Q: The target here is a NUDIX domain-containing protein from Synergistales, and its surface poses a mixed chemical problem. Greasy strand residues and an exposed tryptophan want nonpolar cover, basic side chains sit close by, and a neighboring loop is rich in acids. One small protein has to satisfy all of that at once. The target sequence, which may be a single domain of the protein, is: MTGSLSYPMPIVFCFVLGEEQVLLHRRLKAPWNGSVTVPGGRKEWGETAREACIREVEEETGYRLLSLKLRGIAHIVSGGQEATGYYFSSDSYEGELKSSDEGESFWYSREGSMTLEGINPFYRLLAPRIFDGEAPLFEVKVESDEERILSFSFEDA
The starting binder, a 65-residue minibinder, is: HILTKEEQLIALYNFLKAQYEILQEQYEYYKSKGLSEEDEEMYEEQLKEYKAAIFFVFLILMYGN

Predicted complex (target, then binder):
């Protein structure tokens, strides 16, 4: 029986990397005040994932990315709904870091981020692969709810 | 006052979460009393649909414009 009318929502994320640091974003509005992950957001119609990533990072952090590298794709499933996450990294950018009343952006140690209060579980799952510059492009299927990961399965790139 | 689009979505999210919890409690109760396989499948499908709707609204609130 085929009754689903949903389409995977395309979402982009970017690990902006410095010397043993990563740029994080803390949500400052309800619901989910205090949750932390990397900059990102929904891809809009007509954009490539790269274009959406550049736009979202600039909107949220003030940084204009000068380069991007696709690091992996996550297929995030919850019930009959699905999202597609495009995960990028960047170590080349310009501009001044800024925050807003909806969220704050801040540099943090990569090691410390793994246990930071409020850190997103998808961040914890994926960050080790992304921090490893030699890691191949990943593809992962994740079953989750909005609060936690229930299961995951990486595929070889 | 008229609720903003965002306030309406937050209210919907909370409503769906509450309905899911009620349905889940009802399912566990009736399952302990002996449900047919067909009735179990109906409950599980409804719970799955609520979970999907909750996730959809979550994605819009978290990552939408």
């Amino acid at each position: 029986m085929t009754g689903s009318l949903s389409y995977p929502m395309p979402i982009v994320f970017c690990f902006v990397l410095g010397e043993e640091q990563v740029l994080l974003h803390r949500r400052l509005k309800a619901p989910w005040n205090g949750s932390v992950t990397v900059p990102g957001g929904r891809k809009e119609w007509g954009e490539t994932a790269r274009e959406a990533c550049i736009r979202e990072v600039e909107e949220e952090t003030g940084y204009r990315l000068l380069s991007l590298k696709l690091r992996g794709i996550a297929h995030i499933v919850s019930g009959g709904q699905e999202a597609t996450g495009y995960y990028f990294s960047s170590d080349s950018y310009e501009g001044e870091l800024k925050s807003s009343d909806e969220g704050e952006s801040f540099w943090y140690s990569r090691e410390g981020s793994m246990t930071l209060e409020g850190i997103n579980p998808f961040y914890r799952l994926l960050a080790p692969r992304i921090f490893d510059g030699e890691a191949p492009l990943f593809e992962v299927k994740v079953e989750s709810d909005e609060e936690r990961i229930l299961s995951f399965s990486f595929e070889d790139a | 006052h008229i609720l903003t689009k965002e306030e309406q979505l937050i209210a919907l999210y909370n409503f769906l979460k509450a309905q899911y919890e009620i349905l889940q409690e009802q399912y566990e109760y009736y399952k302990s009393k002996g449900l047919s396989e067909e009735d179990e499948e109906m409950y599980e499908e409804q719970l799955k649909e609520y979970k999907a709707a909750i996730f959809f609204v979550f994605l819009i609130l978290m990552y939408g414009n």
How does it sit on the target?

A: Everything discussed here, structures and outcomes alike, is computed, and nothing has been measured. In the model, two binder helices do the work. On helix 1, Glu6 forms a salt bridge with target Lys29, Ile10 covers Pro31, Tyr13 lies against Trp32, and Lys17 pairs with Glu146 and Glu147. On helix 2, Phe55, Phe56 and Leu59 cover strand residues including Met9, Gln81 and Ala83, Phe58 and Leu61 meet Trp32, and Tyr63 rests on Ile11, Phe13 and Gly41.

Q: Round one is M62K. Met62, near the end of helix 2, touches target Arg27 and Trp32. Could the change weaken the interaction?

A: Unlikely; it is predicted to strengthen it by a wide margin, so M62K joins the current lead. Lys62 keeps Trp32, leaves Arg27 and forms a salt bridge with Glu147. Gaining an opposite charge beside that acid is the probable reason.

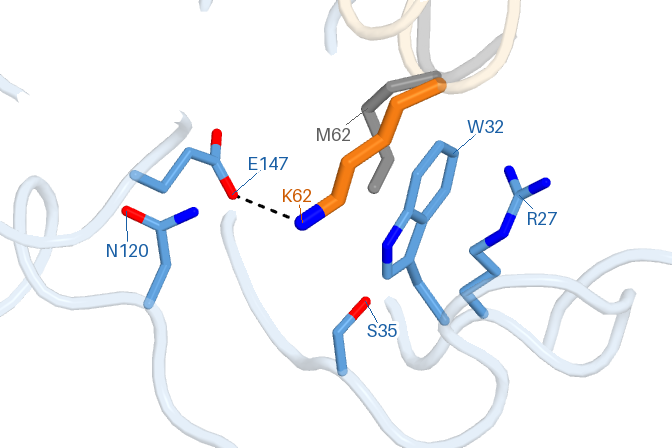
Close-up of M62K, with the old side chain in gray, the new one in orange and target residues including Arg27, Trp32 and Glu147 in blue. Each close-up shows one of several predicted models, with close polar atoms joined by dashes; the description keeps to bonds found in a majority of the models.

Q: Next is Y20R + K51R. Tyr20, on helix 1, has no steady target contact, while Lys51, on helix 2, touches Gly79 and Asp145. Is binding preserved?

A: Yes, essentially preserved, by prediction, and the current lead stays. Arg20 forms a salt bridge with Asp145, and Arg51 touches Ser78 and Asp145. Elsewhere, Phe56 leaves Met9 and Phe58 leaves Glu146. Perhaps the new charge pair offsets the lost packing.

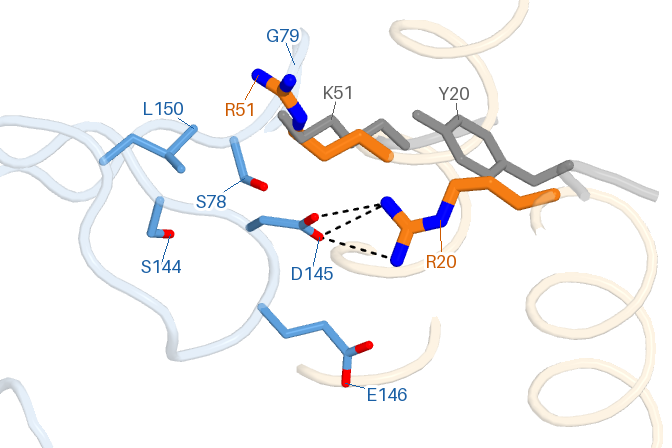
Close-up of Y20R and K51R, with target residues including Ser78, Gly79 and Asp145.

Q: Now K51R by itself, replacing the lysine that touches Gly79 and Asp145. Does it give the target a stronger partner than the current lead?

A: No, a weaker one is expected, and the lead is unchanged. Arg51 keeps Asp145 but loses Gly79, and again Phe56 leaves Met9 and Phe58 leaves Glu146. The charge is the same, so the bulkier side chain may be disturbing its neighbors' packing.

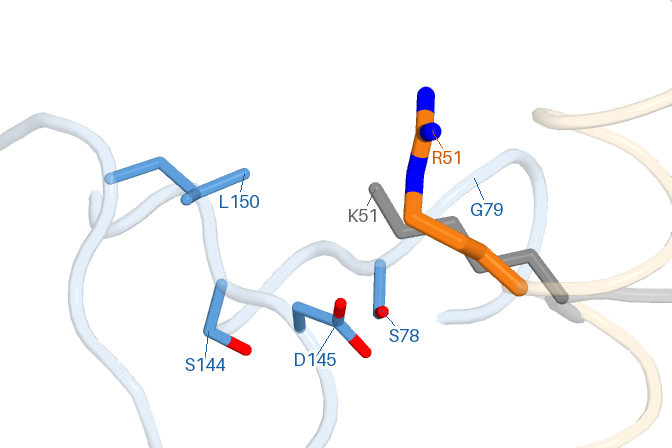
Close-up of K51R, with target residues including Ser78, Gly79 and Asp145.

Q: What about K51R + F58M? Lys51 is as before, and Phe58 lies against Trp32, Glu146 and Glu147. Would swapping the current lead for this variant improve matters?

A: Yes, the models call it an improvement, and both changes carry forward. Met58 keeps all three of the phenylalanine's contacts, Arg51 keeps Asp145, and Tyr20 now hydrogen-bonds to Asp145. Since K51R alone does worse, F58M seems to make the difference here, perhaps because a flexible nonpolar chain fits better beside Arg51. F58M is not tested alone.

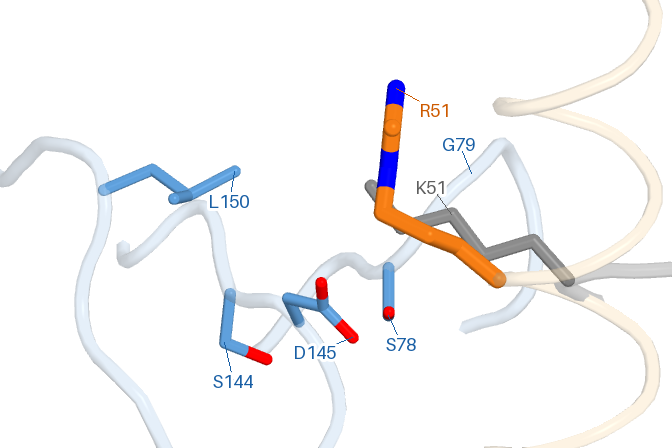
Close-up of K51R from the K51R + F58M variant, with target residues including Ser78, Gly79 and Asp145.

Q: Y20R returns, this time alone. In the current lead, Tyr20 packs against Asp145 and hydrogen-bonds to it. Is the change an upgrade?

A: No, more of a sidegrade in the predictions, so the lead keeps Tyr20. Arg20 forms a salt bridge with Asp145, and Arg51 also reaches Ser78. One polar link to the acid probably just replaces another.

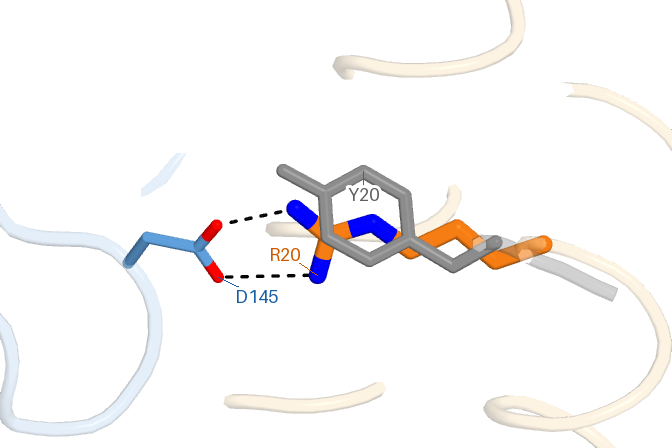
Close-up of Y20R, with target residue Asp145.

Q: Then I54R + N65L. Ile54, on helix 2, rests against Glu146, and Asn65, at the chain's end, only grazes Arg42. Is the pair deleterious to binding?

A: Yes, strongly deleterious by prediction, and the lead stands. Arg54 does form salt bridges with Asp145 and Glu146, while Leu65 has no steady contact. Lys17, however, loses its links to Glu146, and Tyr20 loses its hydrogen bond to Asp145. Arg54 may be competing for acids that are already paired, though that hardly explains so large a drop, and the two changes are not separated.

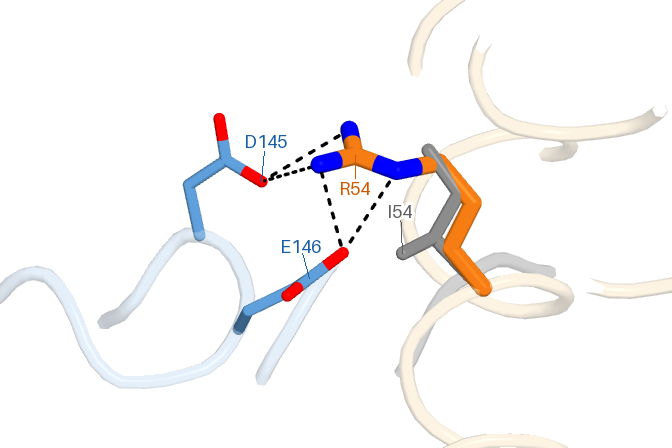
Close-up of I54R, with target residues Asp145 and Glu146.

Q: M58K + Y63H comes next. Met58 touches Trp32, Glu146 and Glu147; Tyr63, near the end of helix 2, covers Ile11, Phe13 and Gly41. Could this weaken the interaction?

A: Yes, it likely weakens it severely, and the lead stays. Neither new side chain is placed reliably by the model, so there are no contacts to read. Both changes put more polar groups where nonpolar surface was covered, a plausible cause, but the blame can't be divided.

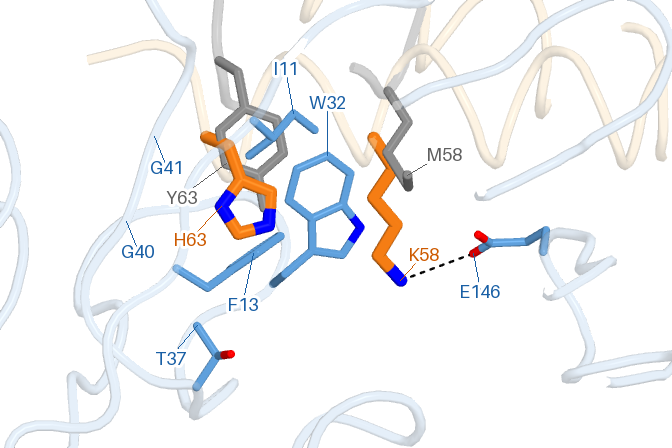
Close-up of M58K and Y63H, with target residues including Ile11, Phe13, Trp32 and Glu146.

Q: Consider K17F + L61F. Lys17 forms a salt bridge with Glu146, and Leu61 lies against Trp32. Is binding preserved?

A: No, it's predicted to be much reduced, and the lead is kept. The model again gives no dependable placement for either residue. Phe17 cannot pair with an acid as lysine does, which may contribute, but the share owed to L61F is unknown.

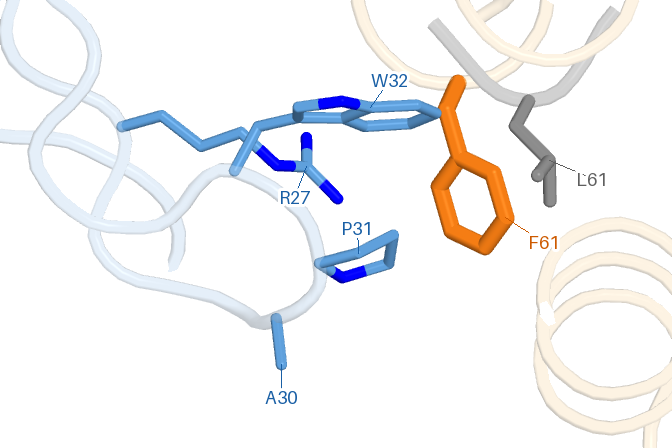
Close-up of L61F, with target residues including Arg27, Pro31 and Trp32.

Q: How about K48N + R51F? Lys48 touches Gly79 and Arg51 touches Asp145, both from helix 2. Is the result a stronger partner than the current lead?

A: No, a far weaker one is forecast, and the lead holds. Asn48 still meets Gly79 and Phe51 still meets Asp145, yet Tyr20 loses Asp145 altogether. Phenylalanine offers that acid no positive charge, a likely part of the problem, though the pair is judged only together.

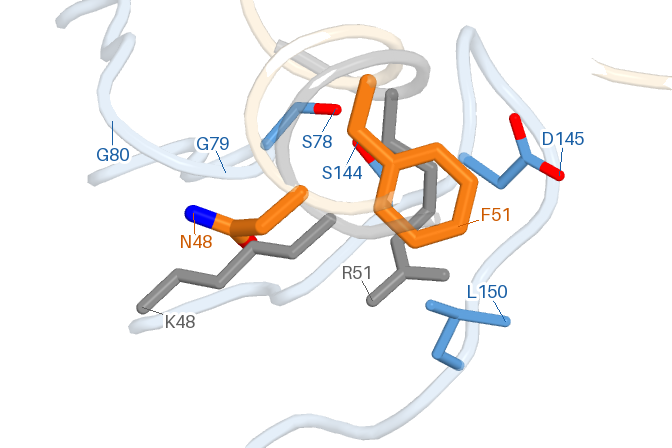
Close-up of K48N and R51F, with target residues including Ser78, Gly79 and Asp145.

Q: Now K17A + F55E. Lys17 pairs with Glu146, while Phe55 spreads over Ile76, Ser78, Gln81, Glu82, Ala83 and Glu146. Would this variant improve on the current lead?

A: No, the models show a large setback, and the lead remains. Neither replacement has a trustworthy position. Glu55 would bring negative charge toward Glu82 and Glu146 and give up the aromatic ring, a reasonable suspect, but K17A also removes a charge pair.

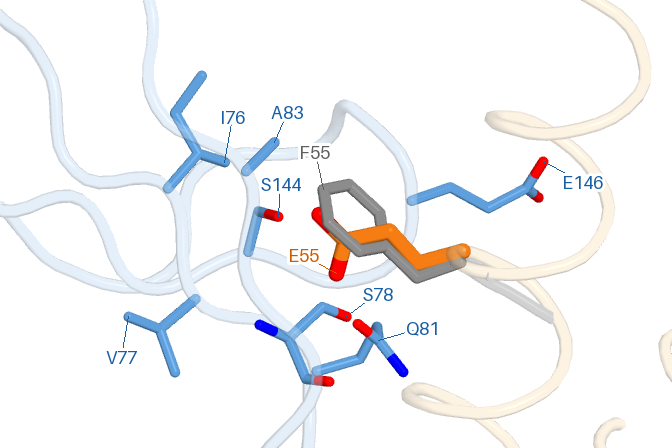
Close-up of F55E laid onto the earlier design's pose, with target residues including Ile76, Gln81, Ala83 and Glu146.

Q: Y13F removes only a hydroxyl. Tyr13, on helix 1, packs against Trp32 and Glu146 and hydrogen-bonds to both. Is it an upgrade?

A: No, a sidegrade by prediction, so the lead keeps Tyr13. Phe13 holds its packing against both residues without the hydrogen bonds. The aromatic ring probably matters more here than the hydroxyl.

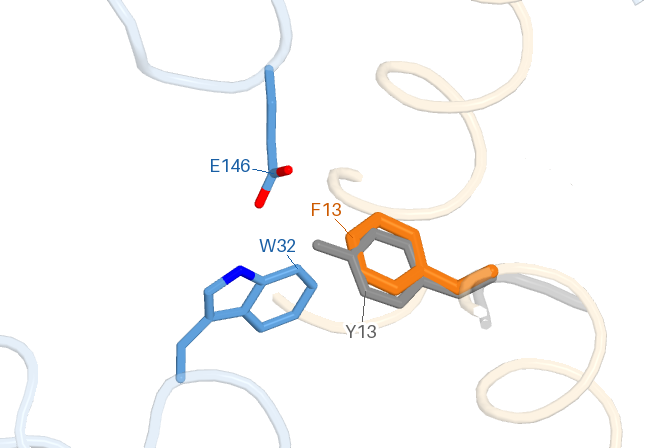
Close-up of Y13F, with target residues Trp32 and Glu146.

Q: Take K48F + F55L. Lys48 touches Gly79, and Phe55 has the broad strand contacts already described. Is this deleterious?

A: Yes, markedly deleterious in the predictions, and the lead stays. Phe48 gains Gly80, but Leu55 keeps only Ser78 and Gln81, losing Ile76, Glu82, Ala83 and Glu146. A smaller side chain covering less surface is the likely cause, though K48F may also play a part.

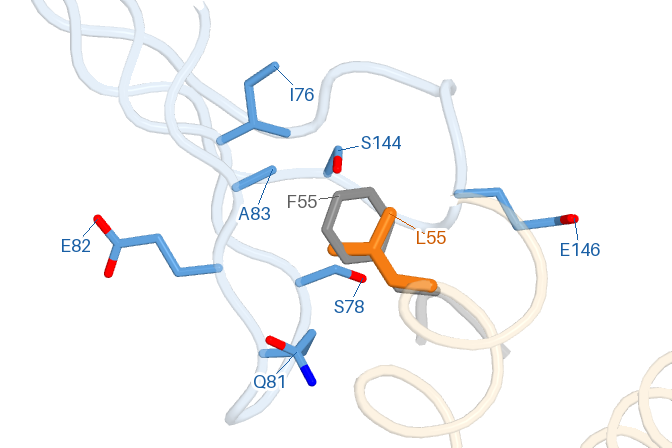
Close-up of F55L, with target residues including Ile76, Ser78, Gln81 and Ala83.

Q: K62M puts methionine back at position 62, where Lys62 touches Trp32 and forms a salt bridge with Glu147. Could it weaken the interaction?

A: Yes, it likely weakens it greatly, and Lys62 stays in the lead. Met62 still touches Trp32, but the salt bridge is gone and the whole pose shifts. Tyr13 loses Glu146, even as Arg51 gains a salt bridge with Asp145. As in round one, the favored residue is the one whose charge complements Glu147.

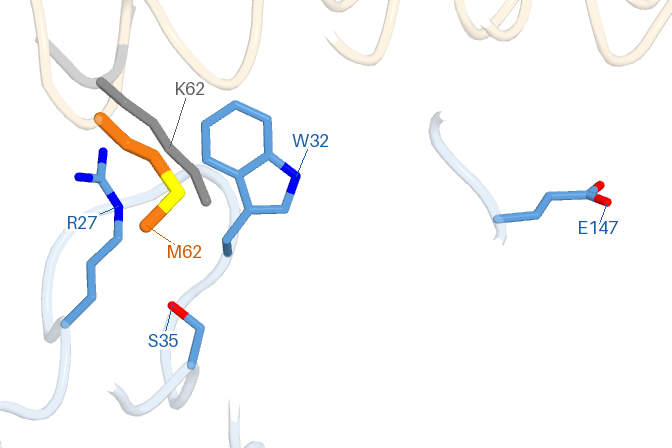
Close-up of K62M, with target residues including Arg27, Trp32 and Glu147.

Q: Y63E tests position 63 alone, where Tyr63 covers Ile11, Phe13 and Gly41. Is binding preserved?

A: No, it's sharply reduced by prediction, and the lead keeps Tyr63. The model cannot settle where Glu63 goes. A charged side chain is probably a poor match for the nonpolar Ile11 and Phe13.

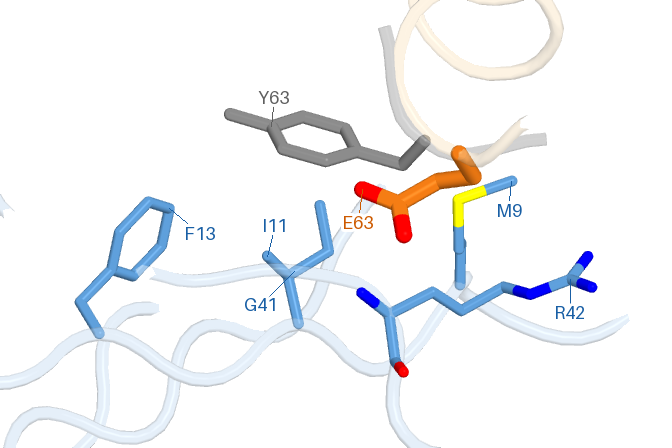
Close-up of Y63E laid onto the earlier design's pose, with target residues including Met9, Ile11, Phe13 and Arg42.

Q: I10L + I54V trades nonpolar for nonpolar. Ile10 covers Pro31 and Ile54 rests against Glu146. Does it make a stronger partner?

A: No, an equivalent one is expected, and the lead is unchanged. Leu10 still covers Pro31 and Val54 still meets Glu146. Similar size and greasiness plausibly explain the tie.

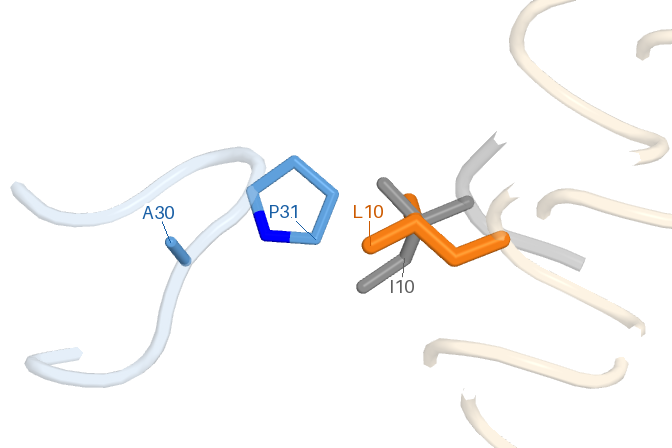
Close-up of I10L, with target residues Ala30 and Pro31.

Q: L61K swaps the leucine that lies against Trp32 for a charged residue. Would it improve on the current lead?

A: No, it's a setback in the models, and Leu61 stays. Lys61 still touches Trp32, but Glu6 loses its salt bridge with Lys29, and Lys62 ends up close to Arg27, like charge near like. Added positive charge near these basic residues may be the cost.

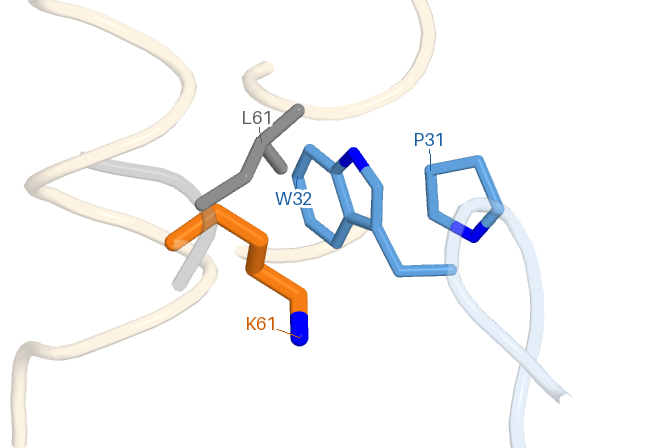
Close-up of L61K, with target residues Pro31 and Trp32.

Q: Y20R + A52G pairs a familiar change with a new one. Tyr20 packs against and hydrogen-bonds to Asp145; Ala52, on helix 2, touches Gly79 and Gln81. Is the pair an upgrade?

A: Yes, a predicted upgrade, and both changes enter the lead. Arg20 forms its salt bridge with Asp145, Gly52 merely grazes Ser78, Gly79 and Gln81, and Arg51 now reaches Ser78 and Gly79. Y20R alone is neutral, so A52G appears to matter, perhaps because a smaller residue leaves Arg51 more room. A52G is not tested alone.

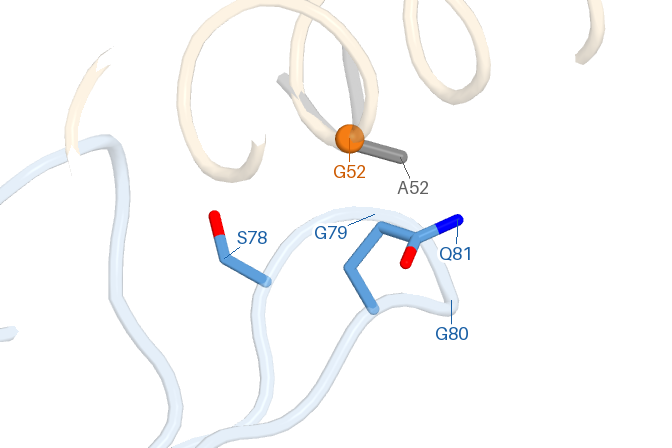
Close-up of A52G, with target residues Ser78, Gly79, Gly80 and Gln81.

Q: And I60Q, where Ile60 on helix 2 makes only slight contact with Met9? Is it deleterious?

A: No, it is neutral by prediction, and the lead keeps Ile60. Gln60 grazes Met9 and Arg42, and Tyr63 picks up Met9. A position so lightly engaged probably has little influence either way.

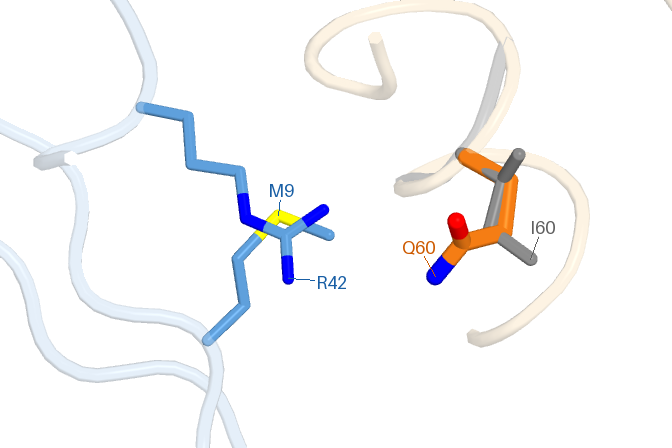
Close-up of I60Q, with target residues Met9 and Arg42.

Q: Which design stands as the overall best?

A: The one from the Y20R + A52G round. It carries Y20R, K51R, A52G, F58M and M62K, and is predicted to be far better than the start, with a confidently modelled interface. Its sequence is: HILTKEEQLIALYNFLKAQREILQEQYEYYKSKGLSEEDEEMYEEQLKEYRGAIFFVMLILKYGN

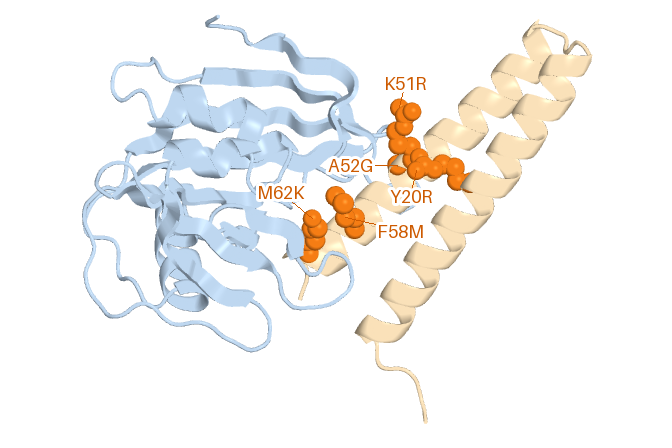
The whole final complex, with the target in pale blue, the binder in pale orange and the side chains that differ from the start as orange spheres.

Q: So what does this target want from a binder?

A: The predictions favor positive charge facing the acidic loop. Lys62 is the clearest case, since methionine loses in both directions. Position 20 accepts tyrosine or arginine against Asp145, and Lys17 looks valuable opposite Glu146, though both of its replacements come with other changes. More charge is not automatically better: Arg54 fails alongside N65L, and Lys61 does worse alone.

Nonpolar cover matters just as much. Tyr63 should stay aromatic rather than become acidic, and Phe55 seems to need its full size, although it is only ever changed in pairs. An aromatic ring suffices at position 13, Leu61 suits Trp32 better than lysine does, and position 58 favors methionine in the presence of Arg51. Positions 10 and 54 tolerate similar greasy residues.

Context decides the rest. Arg51 is unfavorable alone, yet sits well in the final design with Met58, Arg20 and Gly52 around it. The things to avoid are acids on the greasy strands, loss of the charge that meets Glu147, and extra positive charge beside Arg27 and Lys29.